A glutamate stands beside a cluster of valines and isoleucines on the target, a YjgF-like protein, marking a largely helical site that mixes acidic and hydrophobic surfaces. A 65-residue minibinder faces it with two helices. Every structure and outcome here comes from computation, and none is measured.

Target sequence: MSTTVTTHSSLTPVTTENAPAAIGPYSQAVKAGDLVFLSGCIPLVPSTMRIIDGGIVEQTTQALANLKAVLEASGSDVGRVVKTTVFLKNMNDFVIVNGIYAEFFGDHKPARSAVEVARLPKDVLFEIECIASLRN

Starting binder: GLTQTNKNNIKEIKREIAREERTIERLEAAGNSGSKATKEDKALLAQSKRHLKILNRLLKEELAQ

Co-folded model of the target and the binder:
């Protein structure tokens, strides 16, 4: 008999092949009530699990595509994102990141924190997580 | 006048524009040389053109300030 903690039935983990597989002790997202909580998306290409070639422009675009894929697999969408948290290796990238981010969200303006961090997984330049609504 | 932050942003945007222009040039040259453009190459070209559009807009905005 296992004494290992297991996921409570009130929570529903999300998995999709359209975003980078979870390769550690986390889910791509977890649904709780009317909200879904997404793990931080980094610029991995789902089919190869390699960091996308290029710099901040390509990395931001890929990470946002990964976020969108997980949102859709959760039964949510970009327009139902409530809050984002943006992690930058270098705040000097903010204007470029913000331009691509603004195109991605269009007229929708989620709540946001953006911070510079000492280091990101796989030494990527950009990571984003979000909380989104599941309501229609 | 431009602040130091604006000057730094312009420099970075121009660097990224040059990178996208090189990518577009490479992908267009491959298609023009008689090589068959793959579905992936067409997608990359479209993406680079979208990125260039965004970057040119950001450059214009930074220069206006």

Each mutant is made from the current lead, initially the starting binder, and compared with it. All edits are to the binder.

## Mutant 1

Problem: What does L to I at position 55, in helix 2, do?

Solution: Predicted binding is far weaker. L55 rests against the target's V57 and I96, whereas the mutant cannot be placed reliably. Isoleucine is equally hydrophobic but branches nearer the backbone, which may spoil the fit or the helix.

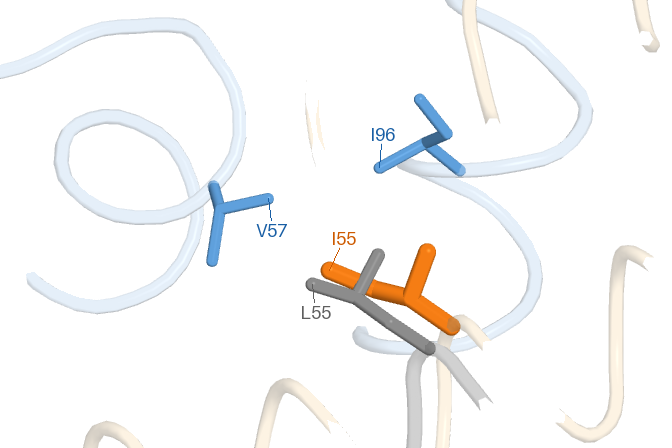
L to I at position 55 near V57 and I96, with the old side chain gray, the new one orange and target residues blue. Throughout, dashed lines are the polar contacts of just the one model drawn; some don't hold up in repeat predictions, and the text doesn't count them.

## Mutant 2

Problem: How does Q to S at position 47, in helix 2, fare?

Solution: Predicted affinity falls sharply, and the binding mode becomes uncertain. Q47 only grazes the target's T61, too little to explain the loss. Serine's poorer helix-forming tendency may contribute.

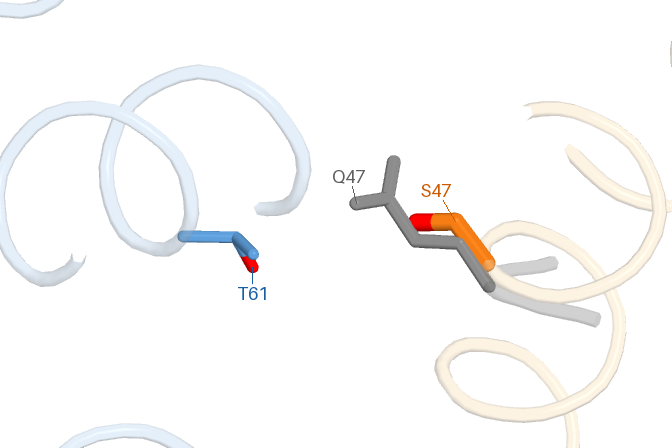
Q to S at position 47, with target T61.

## Mutant 3

Problem: What follows from E to L at position 16, in helix 1?

Solution: The edit is predicted to diminish binding. E16 lies against the target's V57, near the like charge of E58. Leucine would seem to suit that spot, yet it yields no trustworthy placement, leaving the cause unclear.

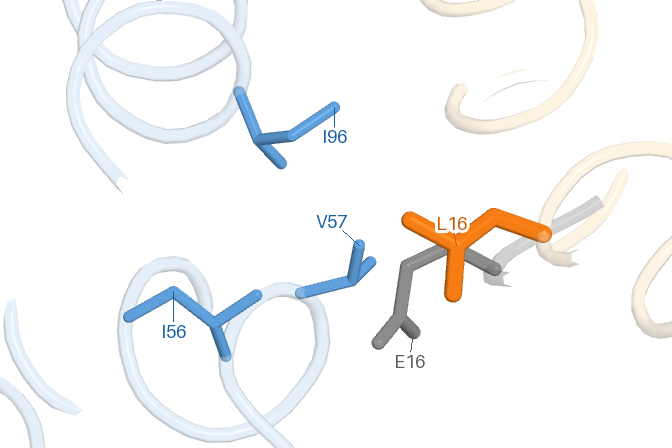
E to L at position 16, with target I56, V57 and I96.

## Mutant 4

Problem: What about Q to T at position 47?

Solution: Predicted binding is weaker. The light touch on the target's T61 disappears, though the binder's H51 gains contact with E58. Both serine and threonine are shorter and less suited to helices than glutamine, and either property could matter.

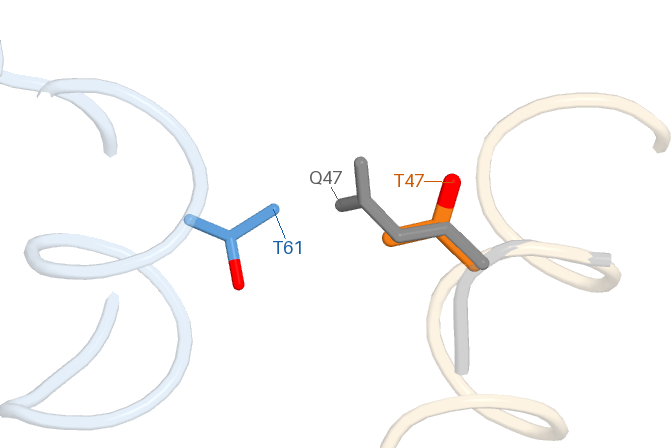
Q to T at position 47, with target T61.

## Mutant 5

Problem: What comes of E to Q at position 20, in helix 1?

Solution: Predicted affinity rises, and this mutant becomes the current lead. E20 holds a negative charge near the target's E58, whereas neutral Q20 hydrogen-bonds to it, probably turning repulsion into attraction. The binder's E12 also no longer sits near the target's acidic D93.

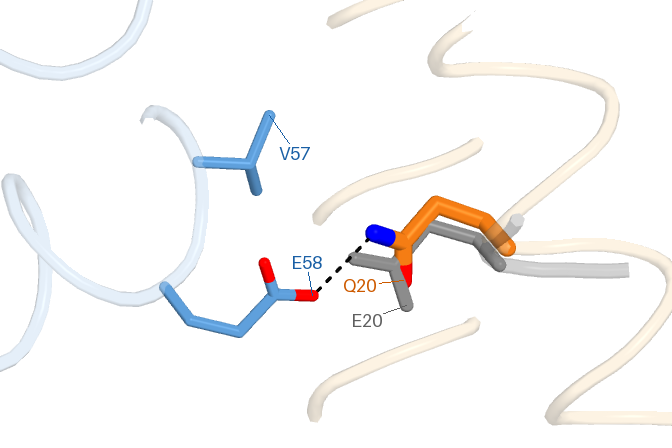
E to Q at position 20, with target V57 and E58.

## Mutant 6

Problem: How does E to S at position 12, in helix 1, affect binding?

Solution: It is predicted to boost binding, so S12 joins Q20 in the current lead. Both side chains merely brush the target's I96, so contacts do not explain the gain. Shedding negative charge opposite an acidic site may help.

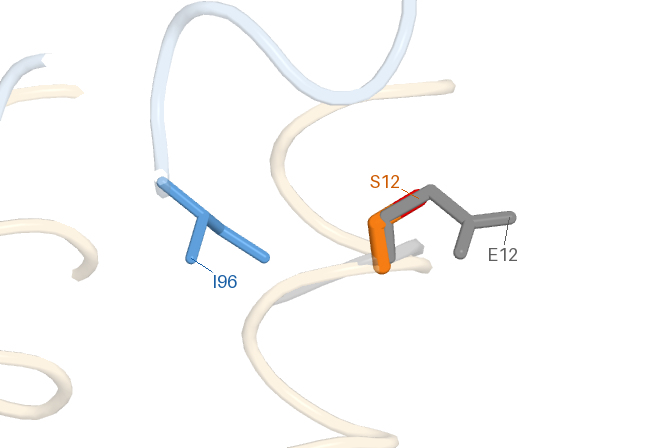
E to S at position 12, with target I96.

## Mutant 7

Problem: What is the effect of E to S at position 16?

Solution: Predicted affinity falls. Serine removes the charge near the target's E58 but only skims V57 and I96, where glutamate presses against V57. A new contact from the binder's R19 to the target's G54 evidently does not compensate.

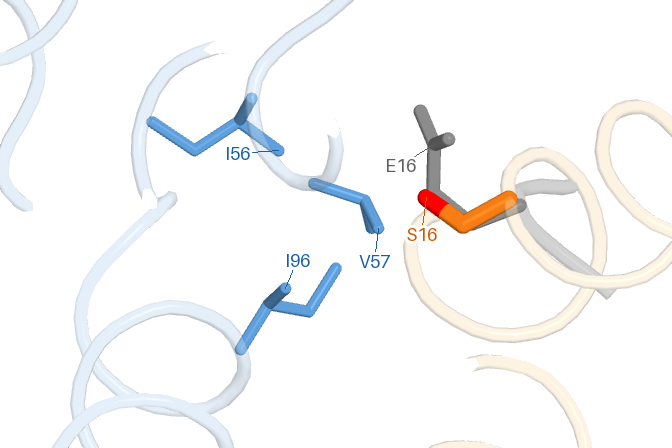
E to S at position 16, with target I56, V57 and I96.

## Mutant 8

Problem: How does E to K at position 16 compare?

Solution: Binding is predicted to weaken. Lysine keeps the contact with the target's V57 and ends the like-charge pairing with E58, so the contacts offer no reason for the loss.

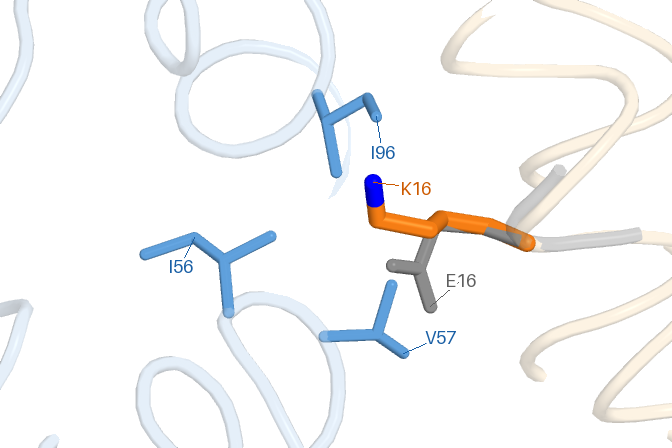
E to K at position 16, with target I56, V57 and I96.

## Mutant 9

Problem: What does E to M at position 62, in helix 2, bring?

Solution: It is predicted to diminish binding. Methionine, like glutamate, hardly reaches the target's V95, so its hydrophobic side chain finds little to cover. The binder's E16 gains contact with I96, and the decline has no clear source.

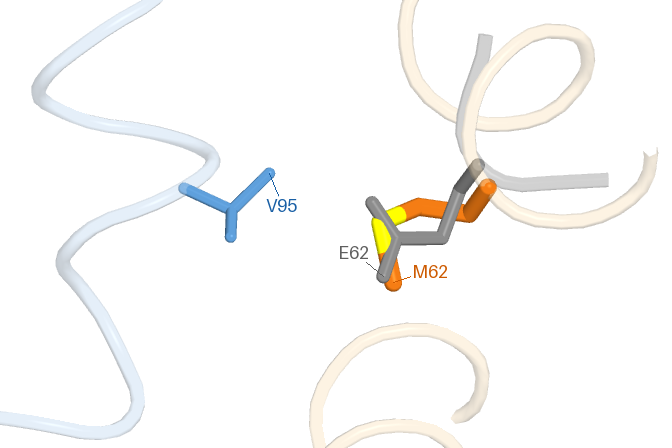
E to M at position 62, with target V95.

## Mutant 10

Problem: What happens with H to L at position 51, in helix 2?

Solution: Predicted affinity drops. H51 touches the target's V57 and T61 and hydrogen-bonds to T61. Leucine keeps V57 and reaches I100, but it cannot form that bond, which suggests a polar group is useful here.

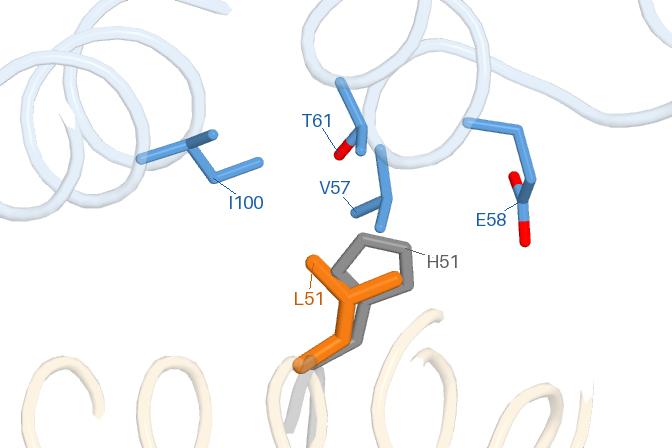
H to L at position 51, with target V57, E58, T61 and I100.

## Mutant 11

Problem: Where does E to R at position 16 lead?

Solution: Predicted binding is weaker, although arginine retains the contact with the target's V57, removes the like charge near E58 and forms a salt bridge with D93. An attractive-looking ion pair does not guarantee a better design.

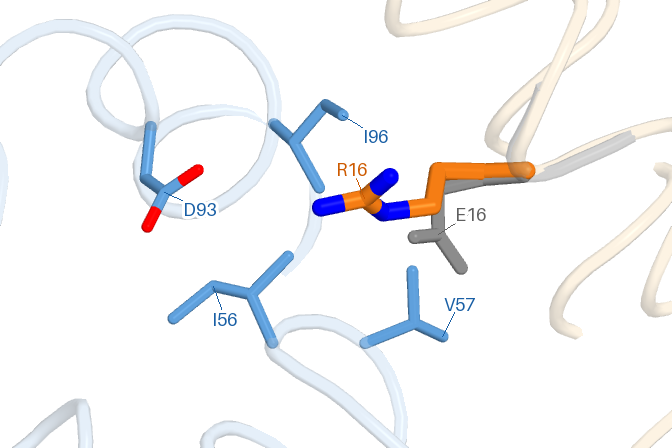
E to R at position 16, with target I56, V57, D93 and I96.

## Mutant 12

Problem: What do S to V at position 12 and E to D at position 62 do together?

Solution: The pair is predicted to diminish binding. V12 makes fuller contact with the target's I96, while D62 still only grazes V95. The binder's I13 shifts from I96 to V95, R15 pairs with D93, and E16 meets I56. These contacts do not explain the loss, and neither edit can be blamed alone.

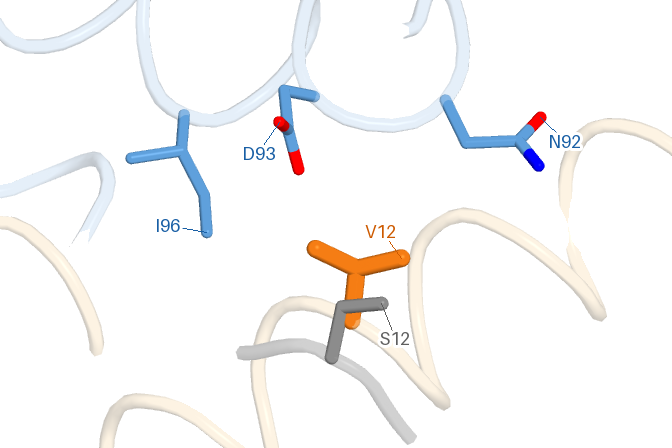
S to V at position 12, with target N92, D93 and I96.

## Mutant 13

Problem: What results from N to I at position 9, in helix 1?

Solution: Predicted affinity is essentially unchanged, so N9 stays. Polar asparagine and hydrophobic isoleucine both lie against the target's V95. The binder's R15 gains a salt bridge with D93, and E16 reaches I56 and I96, without net benefit.

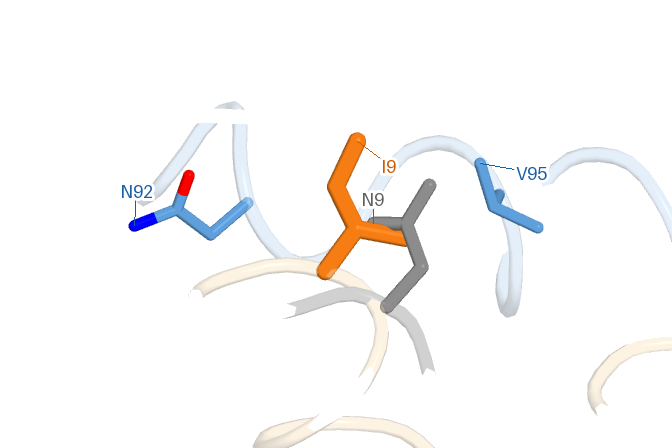
N to I at position 9, with target N92 and V95.

## Mutant 14

Problem: What is the outcome of L to P at position 55?

Solution: Predicted affinity falls. Proline, which tends to disrupt helices, loses leucine's hold on the target's V57 and I96, and the binder's H51 lets go of T61. Helix 1 rearranges its contacts, including a new hydrogen bond from S12 to the target's N92 backbone, but apparently cannot make up the difference.

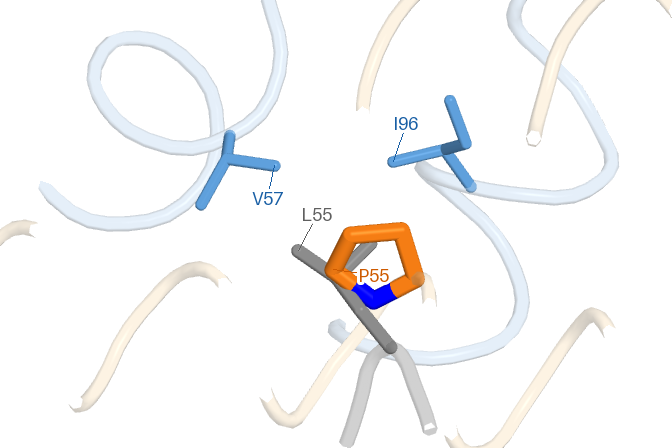
L to P at position 55, with target V57 and I96.

## Mutant 15

Problem: How about R to H at position 57, in helix 2?

Solution: Predicted binding holds steady, and the current lead keeps R57. Arginine forms a salt bridge with the target's E103, while histidine makes no lasting contact. That ion pair therefore seems dispensable.

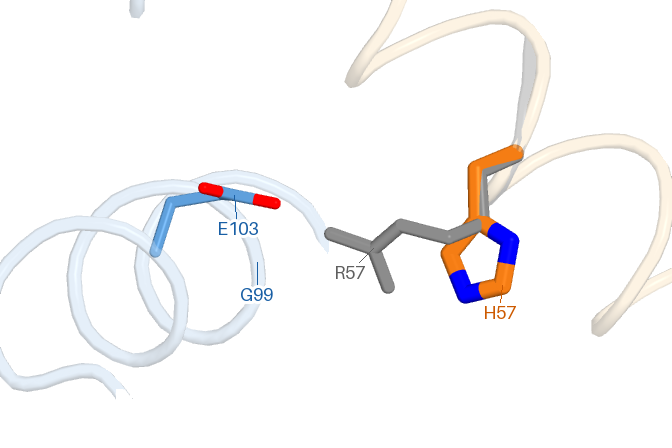
R to H at position 57, with target G99 and E103.

## Mutant 16

Problem: What follows from L to Y at position 55 with L to T at position 58?

Solution: Predicted binding is much weaker, and no dependable arrangement emerges. In the current lead, L55 covers the target's V57 and I96, and L58 meets G99. Tyrosine may crowd the interface, and threonine may offer too little hydrophobic surface, but their effects cannot be separated.

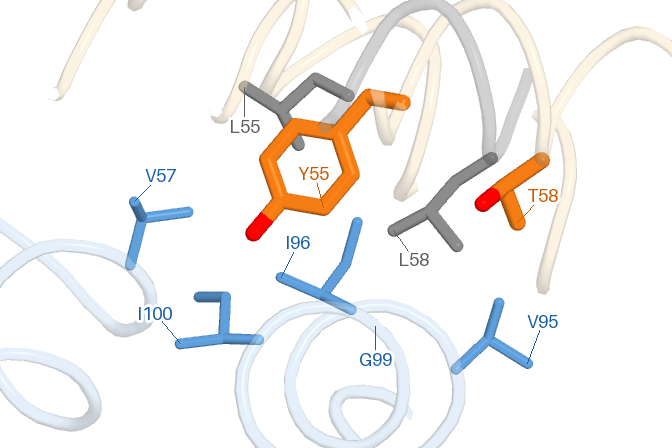
L to Y at position 55 and L to T at position 58, with target V57, V95, I96, G99 and I100.

## Mutant 17

Problem: What does E to G at position 16 change?

Solution: It is predicted to diminish binding. Lacking a side chain, glycine gives up the target's V57, though the binder's I13 gains V95 and R19 gains G54. Lost packing cannot be the whole story here, since lysine and arginine keep V57 and also fall short.

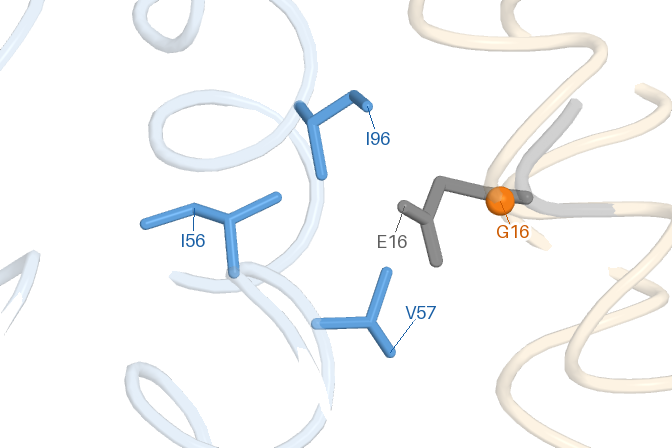
E to G at position 16, with target I56, V57 and I96.

## Mutant 18

Problem: How does E to F at position 62 turn out?

Solution: Predicted affinity declines. Phenylalanine settles against the target's V95, which glutamate hardly reaches, and the binder's I54 gains I100. The added hydrophobic contact leaves the loss unexplained.

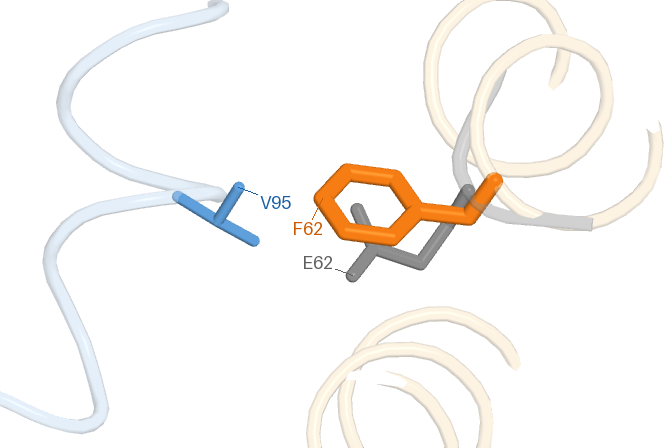
E to F at position 62, with target V95.

## Mutant 19

Problem: What comes of I to Y at position 54, in helix 2, with E to Q at position 62?

Solution: Predicted binding is stronger, and both edits enter the current lead. I54 leans on the target's E103, whereas Y54 lies across G99 and I100 and hydrogen-bonds to the I96 backbone. Glycine plausibly leaves room for the ring. Q62 still only brushes V95 but removes a negative charge.

In helix 1, N8 meets the target's N92, S12 bonds to that residue's backbone, and I13 gains V95. Meanwhile, E16 leaves V57 and H51 leaves T61. Neither edit is tested alone, so the credit belongs to the pair.

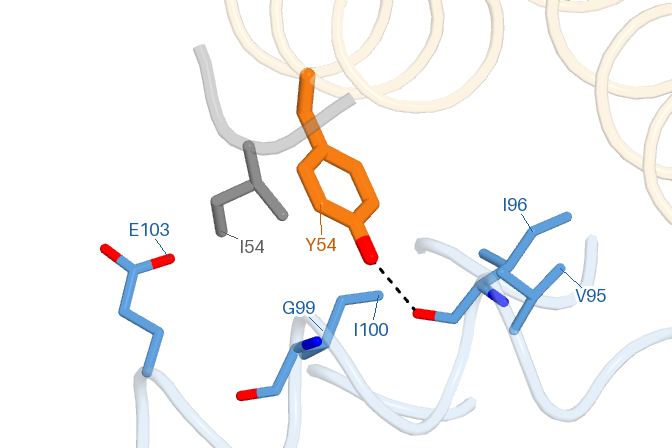
I to Y at position 54, with target V95, I96, G99, I100 and E103.

## What the target wants

The best design carries S12, Q20, Y54 and Q62. It has a confidently modelled interface, and its predicted binding is far stronger than the starting binder's.

Final binder: GLTQTNKNNIKSIKREIARQERTIERLEAAGNSGSKATKEDKALLAQSKRHLKYLNRLLKEQLAQ

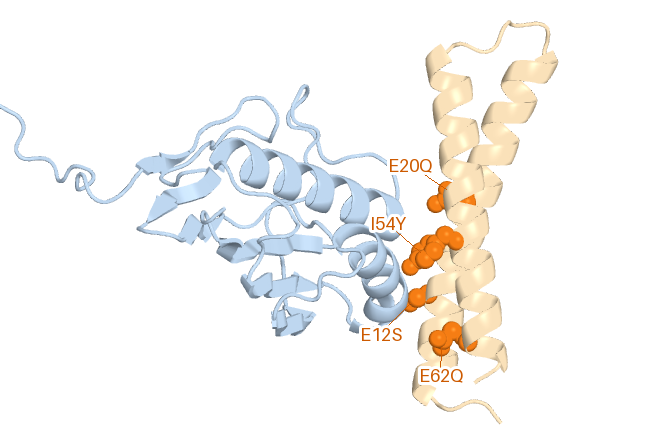
The final complex, with the target pale blue, the binder pale orange and side chains that differ from the start as orange spheres.

The predictions favor a hydrophobic center, with the binder's I13, L55 and L58 covering the target's V57, V95 and I96. Position 55 prefers leucine to every alternative tried. Tyrosine at position 54, tested only alongside Q62, adds a ring over the target's G99 and I100 and a backbone hydrogen bond.

Around that center, the predictions favor polar side chains: Q20 and H51 to hydrogen-bond with the target's E58, and S12 to meet the N92 backbone. Positions 9 and 57 tolerate the changes tried.

They disfavor glutamate at positions 12 and 20, serine or threonine at 47, and the hydrophobic replacements tried at 51 and 62. Removing acidic residues is no universal rule, however: the binder's E16, which ends up against the target's I56, outperforms every replacement tried despite its nearness to E58.